Shaping a minibinder against YafP

The starting design is an 84-residue helical minibinder, and its target is YafP, a putative bacterial N-acetyltransferase.

Target sequence: MKLRNYQSSDVQEIAQLFYDTIHTVNLKDYTQEQVDAWATGHIDLEAWDQSFLDHHSVVVVEDDKIIGFGDMDKTGYLDRLFVHKDHQGRGVATMICDALEAPISGPLTTHASITARPFFEKRGYHVVKQQQVVRRGVYLTNFVMKKEVS

Starting binder sequence: MTLEELRRFAEEAKAELKEAWRRRPEVSLRILYEMINDLVEMYEEGGSEEAVFRYFEEATEQYGEVDPALVARIRERLVALVRR

This is the structural model for those sequences.
Amino acid sequence: MKLRNYQSSDVQEIAQLFYDTIHTVNLKDYTQEQVDAWATGHIDLEAWDQSFLDHHSVVVVEDDKIIGFGDMDKTGYLDRLFVHKDHQGRGVATMICDALEAPISGPLTTHASITARPFFEKRGYHVVKQQQVVRRGVYLTNFVMKKEVS
Amino acid sequence: MTLEELRRFAEEAKAELKEAWRRRPEVSLRILYEMINDLVEMYEEGGSEEAVFRYFEEATEQYGEVDPALVARIRERLVALVRR
């Protein structure tokens, strides 16, 4: 498997990966109502493409298929991190985070799902606070997490 | 309000949010942009005006500090449609 930079032609495959992962992997920690509100299957692809182009954004590819993606803004905020439902536990998220974190000299932050929190803890992030965020009138728990530069 | 009125509101609000994003690419602006799309979809799916407005208020309470003046202007236009 190979890591490369995001390109605009990736956005539709990424949107499908996002939907599929949330509706399978994240369903173990969220209700059906919560995953439906989080990932509706209707993503504004132009807006998503622009957001990835404005961030440091990477994909992991195997057999001409995107199996993971992530993006980080210029301040060190990790915005999105998703691994294809059939490629969990293969070090894909680690590859992505190593690439996105490496150029950042300041603190790293993210808003981690219940599902992702243990992964970020193993990377040295700690929970700053638990919060409820609203999507389509449905509240979901996530965690503000921070990793200090040592 | 009609679905057409809400769609017109949404296109105007999204254009303003995209312009704010170009100046300052804050994640809260993208989240607000996504919320605007959600309002239209909720209404298309049979949601009430009350549910649409409530979600707008909840989301802007969480993310609106990024640009309070812009959020206030967008809110005024939505209030006008809901309170006809």

All structures and outcomes here are computed predictions, and none has been tested by experiment.

The binder's second helix supplies most of the interface. Near its start, R30 forms a salt bridge with target D79, and further along, E34, D38, E41 and E45 make an acidic stripe facing target R135 and R136. The first helix lays W21 against target S51 and D54, while the third runs along the target's strands and loop from Q132 to Y139.

Each variant is made from the template, the best design so far, and its changes carry forward only if it is predicted to bind better. Residues belong to the binder unless labelled as the target's.

1. R30->E reverses the charge of the second-helix arginine that pairs with target D79 and rests against the positively charged target R80. Of the two designs, the template is predicted to be the far better binder. The variant has no reliable placement on the target. Glutamate might seem a good partner for target R80, but trading the salt bridge for repulsion from target D79 probably matters more.

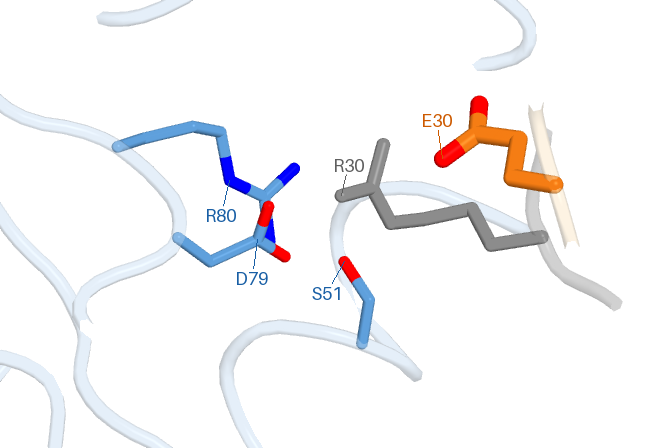
R30->E beside target S51, D79 and R80, with the old side chain gray, the new one orange and target residues blue. These views use one predicted model apiece and draw its polar contacts as dashes; only those that persist from model to model count as bonds in the text.

2. E19->A alters a first-helix residue with no lasting target contact, and V27->T alters a second-helix residue lying against target Y77 and D79. The pair probably improves predicted binding, and this variant becomes the template. T27 keeps valine's packing and adds a hydrogen bond to target D79, while the backbone of P25 gains one to target H55. A19 stays out of contact, so threonine, shaped like valine but carrying a hydroxyl, is the likelier contributor, though neither change is tested alone.

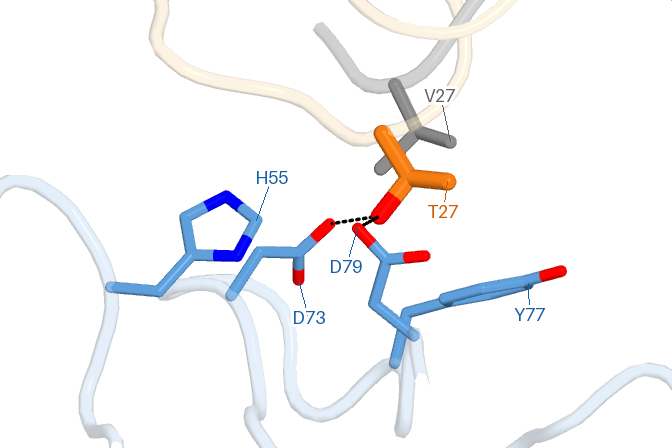
V27->T with target H55, D73, Y77 and D79.

3. R30->Y and E41->L replace two charged residues on the second helix, which form salt bridges with target D79 and R136 respectively. If both are applied, binding is expected to drop sharply. No dependable bound arrangement emerges. Neither tyrosine nor leucine can keep an ion pair, which plausibly explains the loss, but their shares cannot be separated.

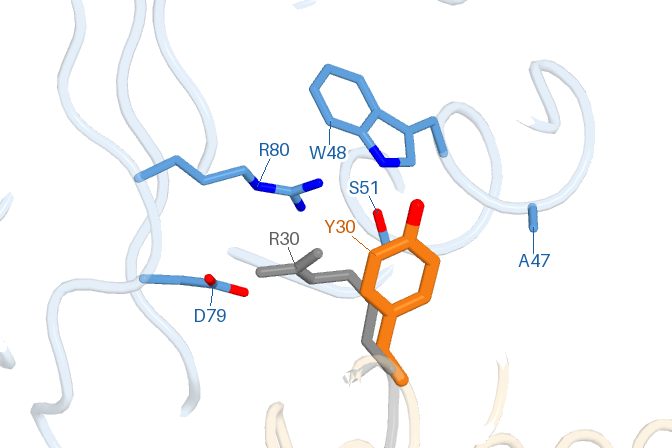
R30->Y, overlaid on the template's pose, with target A47, W48, S51, D79 and R80.

4. P25->F changes the loop residue whose backbone bonds to target H55, while D38->N and E41->A neutralize two acids paired with target R136. Once these are introduced, the modelled interaction weakens greatly, and the binder's position becomes uncertain. Less negative charge around that arginine may be responsible, as may a loop no longer stiffened by proline.

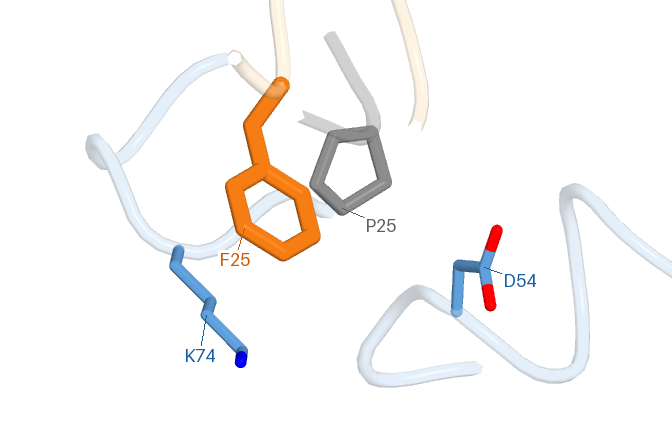
P25->F near target D54 and K74.

5. E65->D shortens a third-helix acid that has no consistent contact with the target. The variant's predicted engagement likely remains steady, and the template is kept. D65 finds no partner either, as one might expect when the charge is conserved at a position outside the interface.

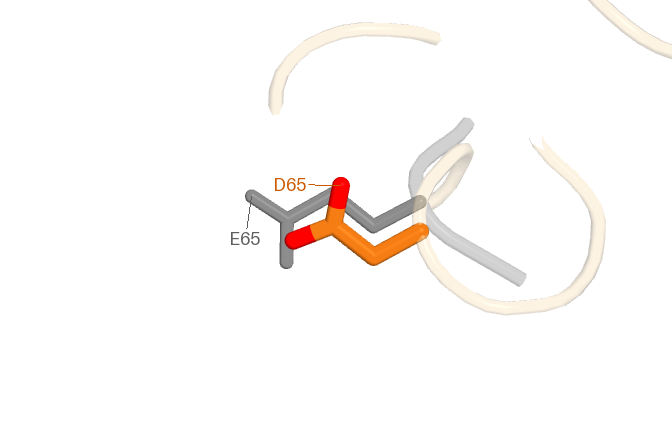
E65->D, with no target residue near enough to draw.

6. T27->I removes the hydroxyl from a residue that touches target Y77 and hydrogen-bonds to target D79, and R30->K replaces the arginine paired with that same aspartate. Between template and variant, the prediction favors the template by a wide margin. The variant cannot be placed with confidence. Isoleucine cannot make a side-chain hydrogen bond, and lysine keeps the charge without arginine's broad, flat tip, so together they may loosen the hold on target D79.

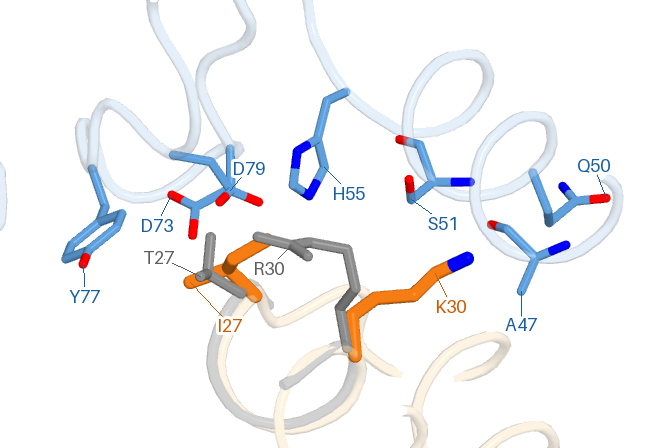
T27->I and R30->K, overlaid on the template's pose, with target A47, Q50, S51, H55, D73, Y77 and D79.

7. R30->W puts a large ring in place of the arginine bridging to target D79, and Y63->H alters a third-helix residue that only grazes target V133. Together they probably impair binding severely, according to the prediction, which yields no trustworthy complex. Losing the salt bridge would fit the result for R30->E, although the histidine may also contribute.

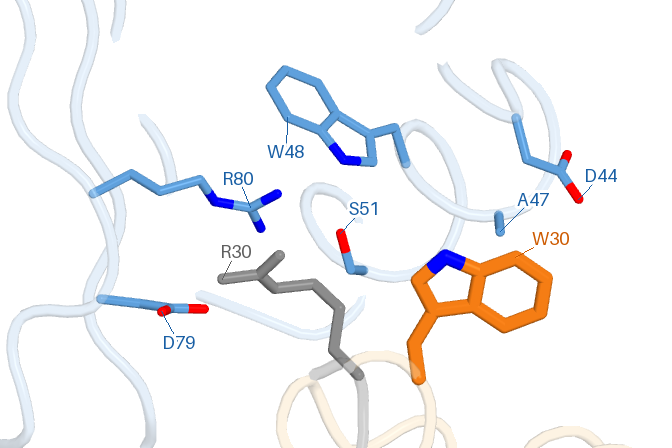
R30->W with target D44, A47, W48, S51, D79 and R80.

8. E34->W replaces an acid in the middle of the second helix that hydrogen-bonds to target W48 and pairs with target R135. With this change applied, computed binding goes down steeply, and the binder has no clear seat on the target. This single change implicates position 34 directly. Tryptophan probably forfeits both polar contacts and may be too bulky for the space.

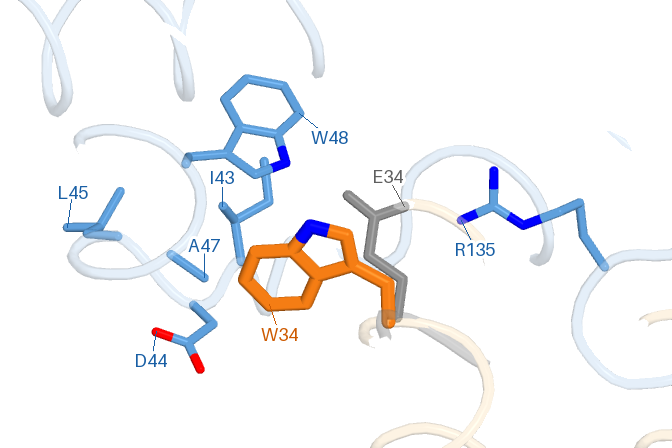
E34->W, overlaid on the template's pose, with target I43, D44, L45, A47, W48 and R135.

9. E26->R reverses a loop charge with no stable target contact, N37->D alters a second-helix residue that now just brushes target D44, and E58->D shortens a third-helix acid that lies against and hydrogen-bonds to target Y139. Once all three are in, the predicted interaction weakens greatly. D58 keeps the hydrogen bond but loses the packing, neither R26 nor D37 holds a contact, and R30 no longer rests on target R80. Shorter reach at position 58 and repulsion between D37 and target D44 are both plausible causes.

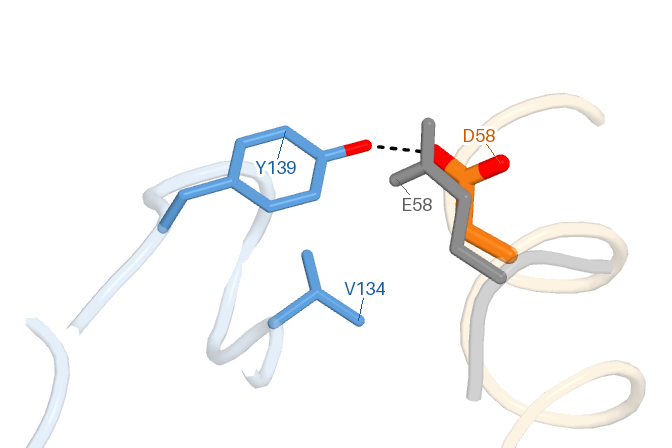
E58->D with target V134 and Y139.

10. N37->Y enlarges the residue skimming target D44, and G47->R gives a side chain to a loop position with no regular contact. Y55->E replaces a third-helix tyrosine that lies along target V134, R135 and R136 and bonds to the backbone of the last. The variant's modelled engagement likely intensifies, and it becomes the template. Y37 packs against target D44, R47 hydrogen-bonds to the backbone of target R136, and E55 keeps the tyrosine's contacts while adding a bond to the backbone of target G137. Elsewhere, E41 gains a hydrogen bond to target H42 and Y63 settles against target H111, though T27 loses its bond to target D79. A fuller grip on the target's R136 loop may explain the gain, but no single change can be credited.

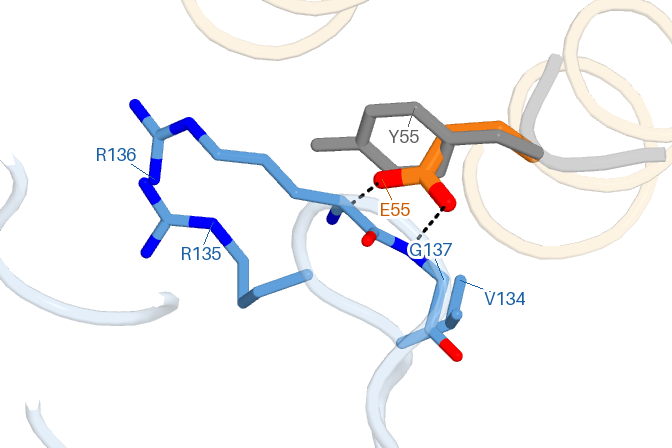
Y55->E with target V134, R135, R136 and G137.

11. E26->A trims a loop residue now touching target T75, R30->K replaces the arginine set among target S51, D79 and R80, and E58->Y replaces the acid contacting target V134 and Y139. Of the two, the template is the far better binder in the prediction. K30 keeps the salt bridge to target D79 but not arginine's packing, and A26 loses contact. Nearby, P25 loses its bond to target H55, and T27 loses contacts with target D73 and D79. Y58 lies against target V133, V134 and Y139 and bonds to the backbone of target Q132. The damage therefore seems to center on the start of the second helix, suggesting that charge alone is not enough at position 30.

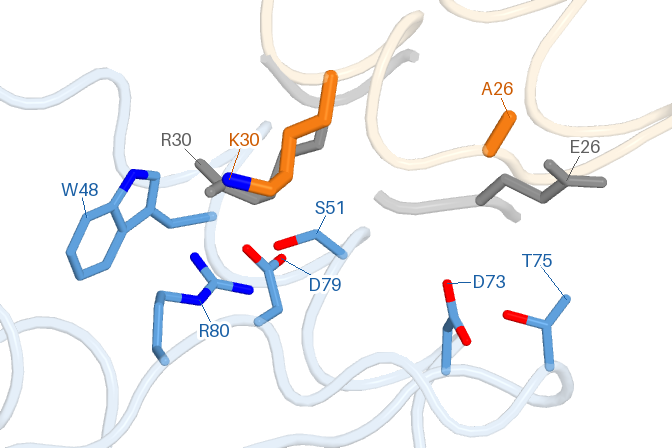
R30->K and E26->A with target W48, S51, D73, T75, D79 and R80.

12. Q62->L replaces a third-helix glutamine that hydrogen-bonds to the backbone of target Q132. This change probably improves computed binding, and the variant becomes the template. Leucine gives up the hydrogen bond and nestles against target Q131 and V133. A hydrogen bond near the surface competes with water and often contributes little, so covering the nonpolar parts of this strand is plausibly the better trade.

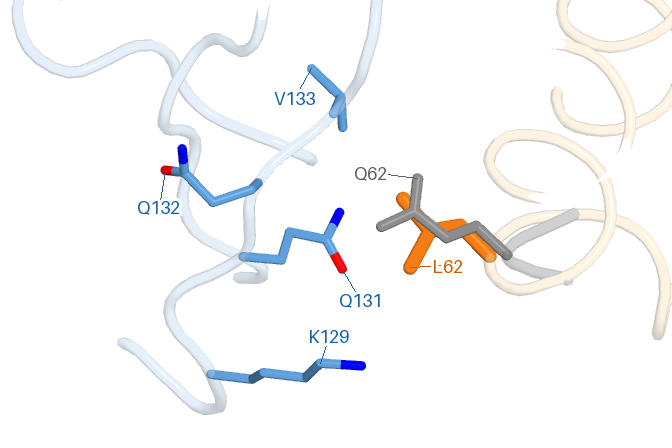
Q62->L with target K129, Q131, Q132 and V133.

13. E45->Q neutralizes a second-helix partner of target R136, E58->Y replaces the acid against target V134 and Y139, and Y63->S removes a ring that now touches and hydrogen-bonds to target H111. If these are applied, binding is predicted to fall a long way. The modelled complex is too uncertain to read contacts from. Losing a salt bridge and the ring could account for the drop, and the tyrosine at 58, shared with variant 11, may carry its own cost.

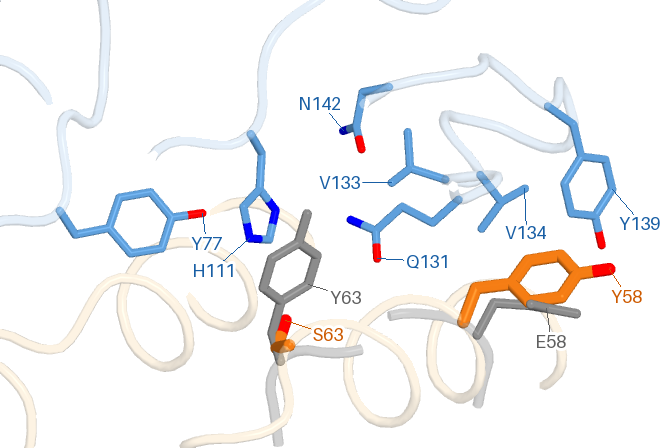
E58->Y and Y63->S, overlaid on the template's pose, with target Y77, H111, Q131, V133, V134, Y139 and N142.

14. T27->K lengthens a residue that now bonds to target D73 and sits against target Y77 and D79. I31->Y enlarges a second-helix neighbor lightly touching target Y77, and E55->K reverses the acid bonded to the backbone of target R136 and G137. With these introduced, the predicted interaction weakens drastically, leaving no well-defined binding mode. The larger residues may crowd target Y77, while lysine at 55 cannot accept hydrogen bonds through its side chain and brings positive charge toward the target's arginines.

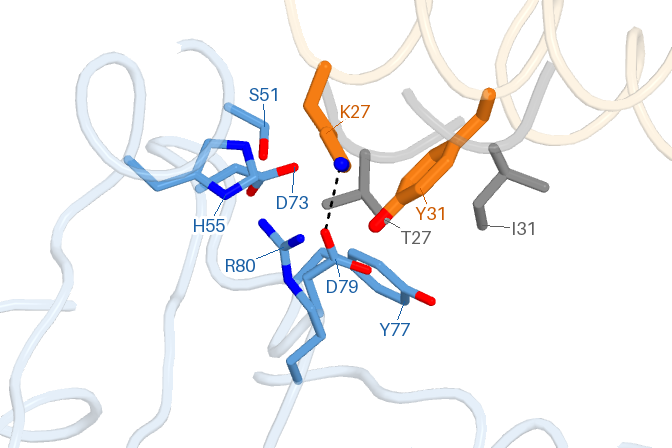
T27->K and I31->Y with target S51, H55, D73, Y77, D79 and R80.

15. Y33->P replaces a second-helix tyrosine that hydrogen-bonds to target D44 and leans on target A47, and R47->Q replaces the loop arginine bonded to the backbone of target R136. The variant's predicted engagement likely fades badly, and where it would sit is unresolved. Proline is the natural suspect, since it removes the ring and lacks the backbone hydrogen that a helix needs, but this pair alone cannot show that.

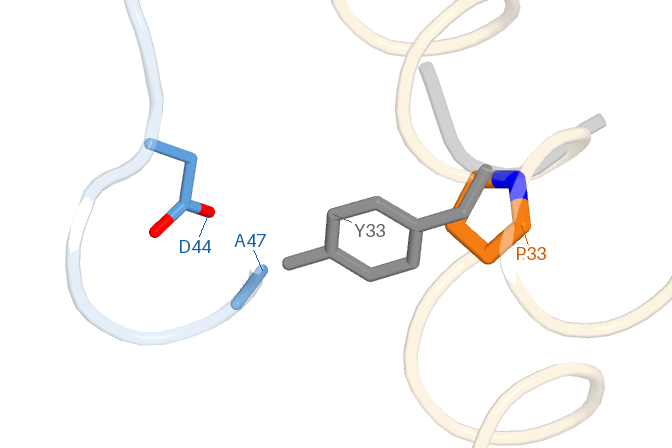
Y33->P, overlaid on the template's pose, with target D44 and A47.

16. R47->Q now comes alone, again replacing the arginine that reaches the backbone of target R136. Of the two designs, the better predicted binder is the template. Q47 keeps the backbone hydrogen bond, while L62 loses its contact with target Q131, so the local contacts do not readily explain the decline. It is milder than in variant 15, which points to the proline for the additional damage there.

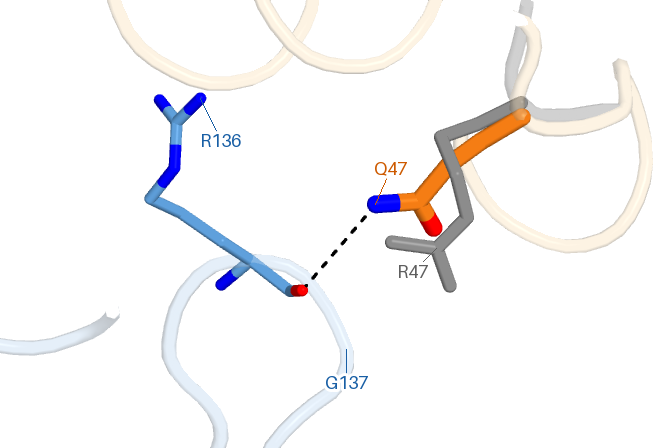
R47->Q with target R136 and G137.

17. P25->Y replaces the loop proline bonded to target H55, M42->L alters a second-helix residue resting on target R136, and E55->L replaces the acid that lies along target V134 to R136 and bonds to that loop's backbone. Together they probably impair modelled binding heavily. L42 preserves its packing, but L55 touches only target G137 and makes no hydrogen bonds, and Y25 merely grazes target H55 and D73. W21 shifts its packing from target D54 and H55 to target A47, R22 picks up target Q50, and E26 leaves target T75. The lost backbone bonds and the rearranged first-helix contacts are likely reasons.

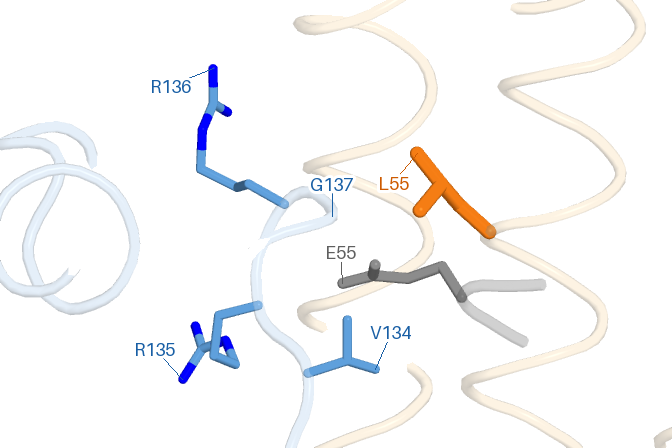
E55->L with target V134, R135, R136 and G137.

The best design overall is variant 12, which carries E19->A, V27->T, N37->Y, G47->R, Y55->E and Q62->L. It is predicted to bind far better than the starting design, and its interface is modelled with confidence.

Final binder sequence: MTLEELRRFAEEAKAELKAAWRRRPETSLRILYEMIYDLVEMYEEGRSEEAVFREFEEATELYGEVDPALVARIRERLVALVRR

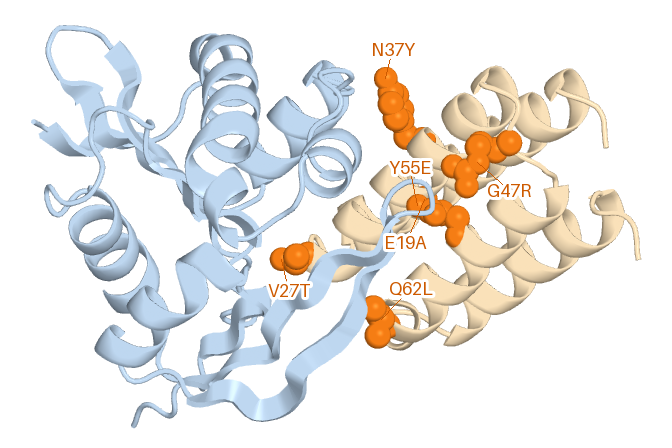
The final complex, with the target pale blue, the binder pale orange and the side chains that differ from the start shown as orange spheres.

Around target D73 and D79, the predictions favor a small hydroxyl-bearing residue at binder position 27 and arginine at 30, which offers both charge and packing. Every variant that replaces R30 fares far worse, though only glutamate is tested alone. In the middle of the interface, they favor keeping E34 toward target W48, with tyrosines at 33 and 37 beside target D44.

Around target R135 and R136, the favored design has acids at 38, 41 and 45 for salt bridges, with R47 and E55 hydrogen-bonding to the target's loop backbone. Along the neighboring strands, it has nonpolar leucine at 62, E58 against target Y139 and Y63 against target H111.

The predictions argue against reversing the charge at 30, placing tryptophan at 34 or swapping R47 for glutamine. With less certainty, because the changes come in groups, they also discourage neutralizing the acidic stripe, replacing P25 with an aromatic residue, putting proline in the second helix, enlarging position 27, and making position 55 positive or purely nonpolar.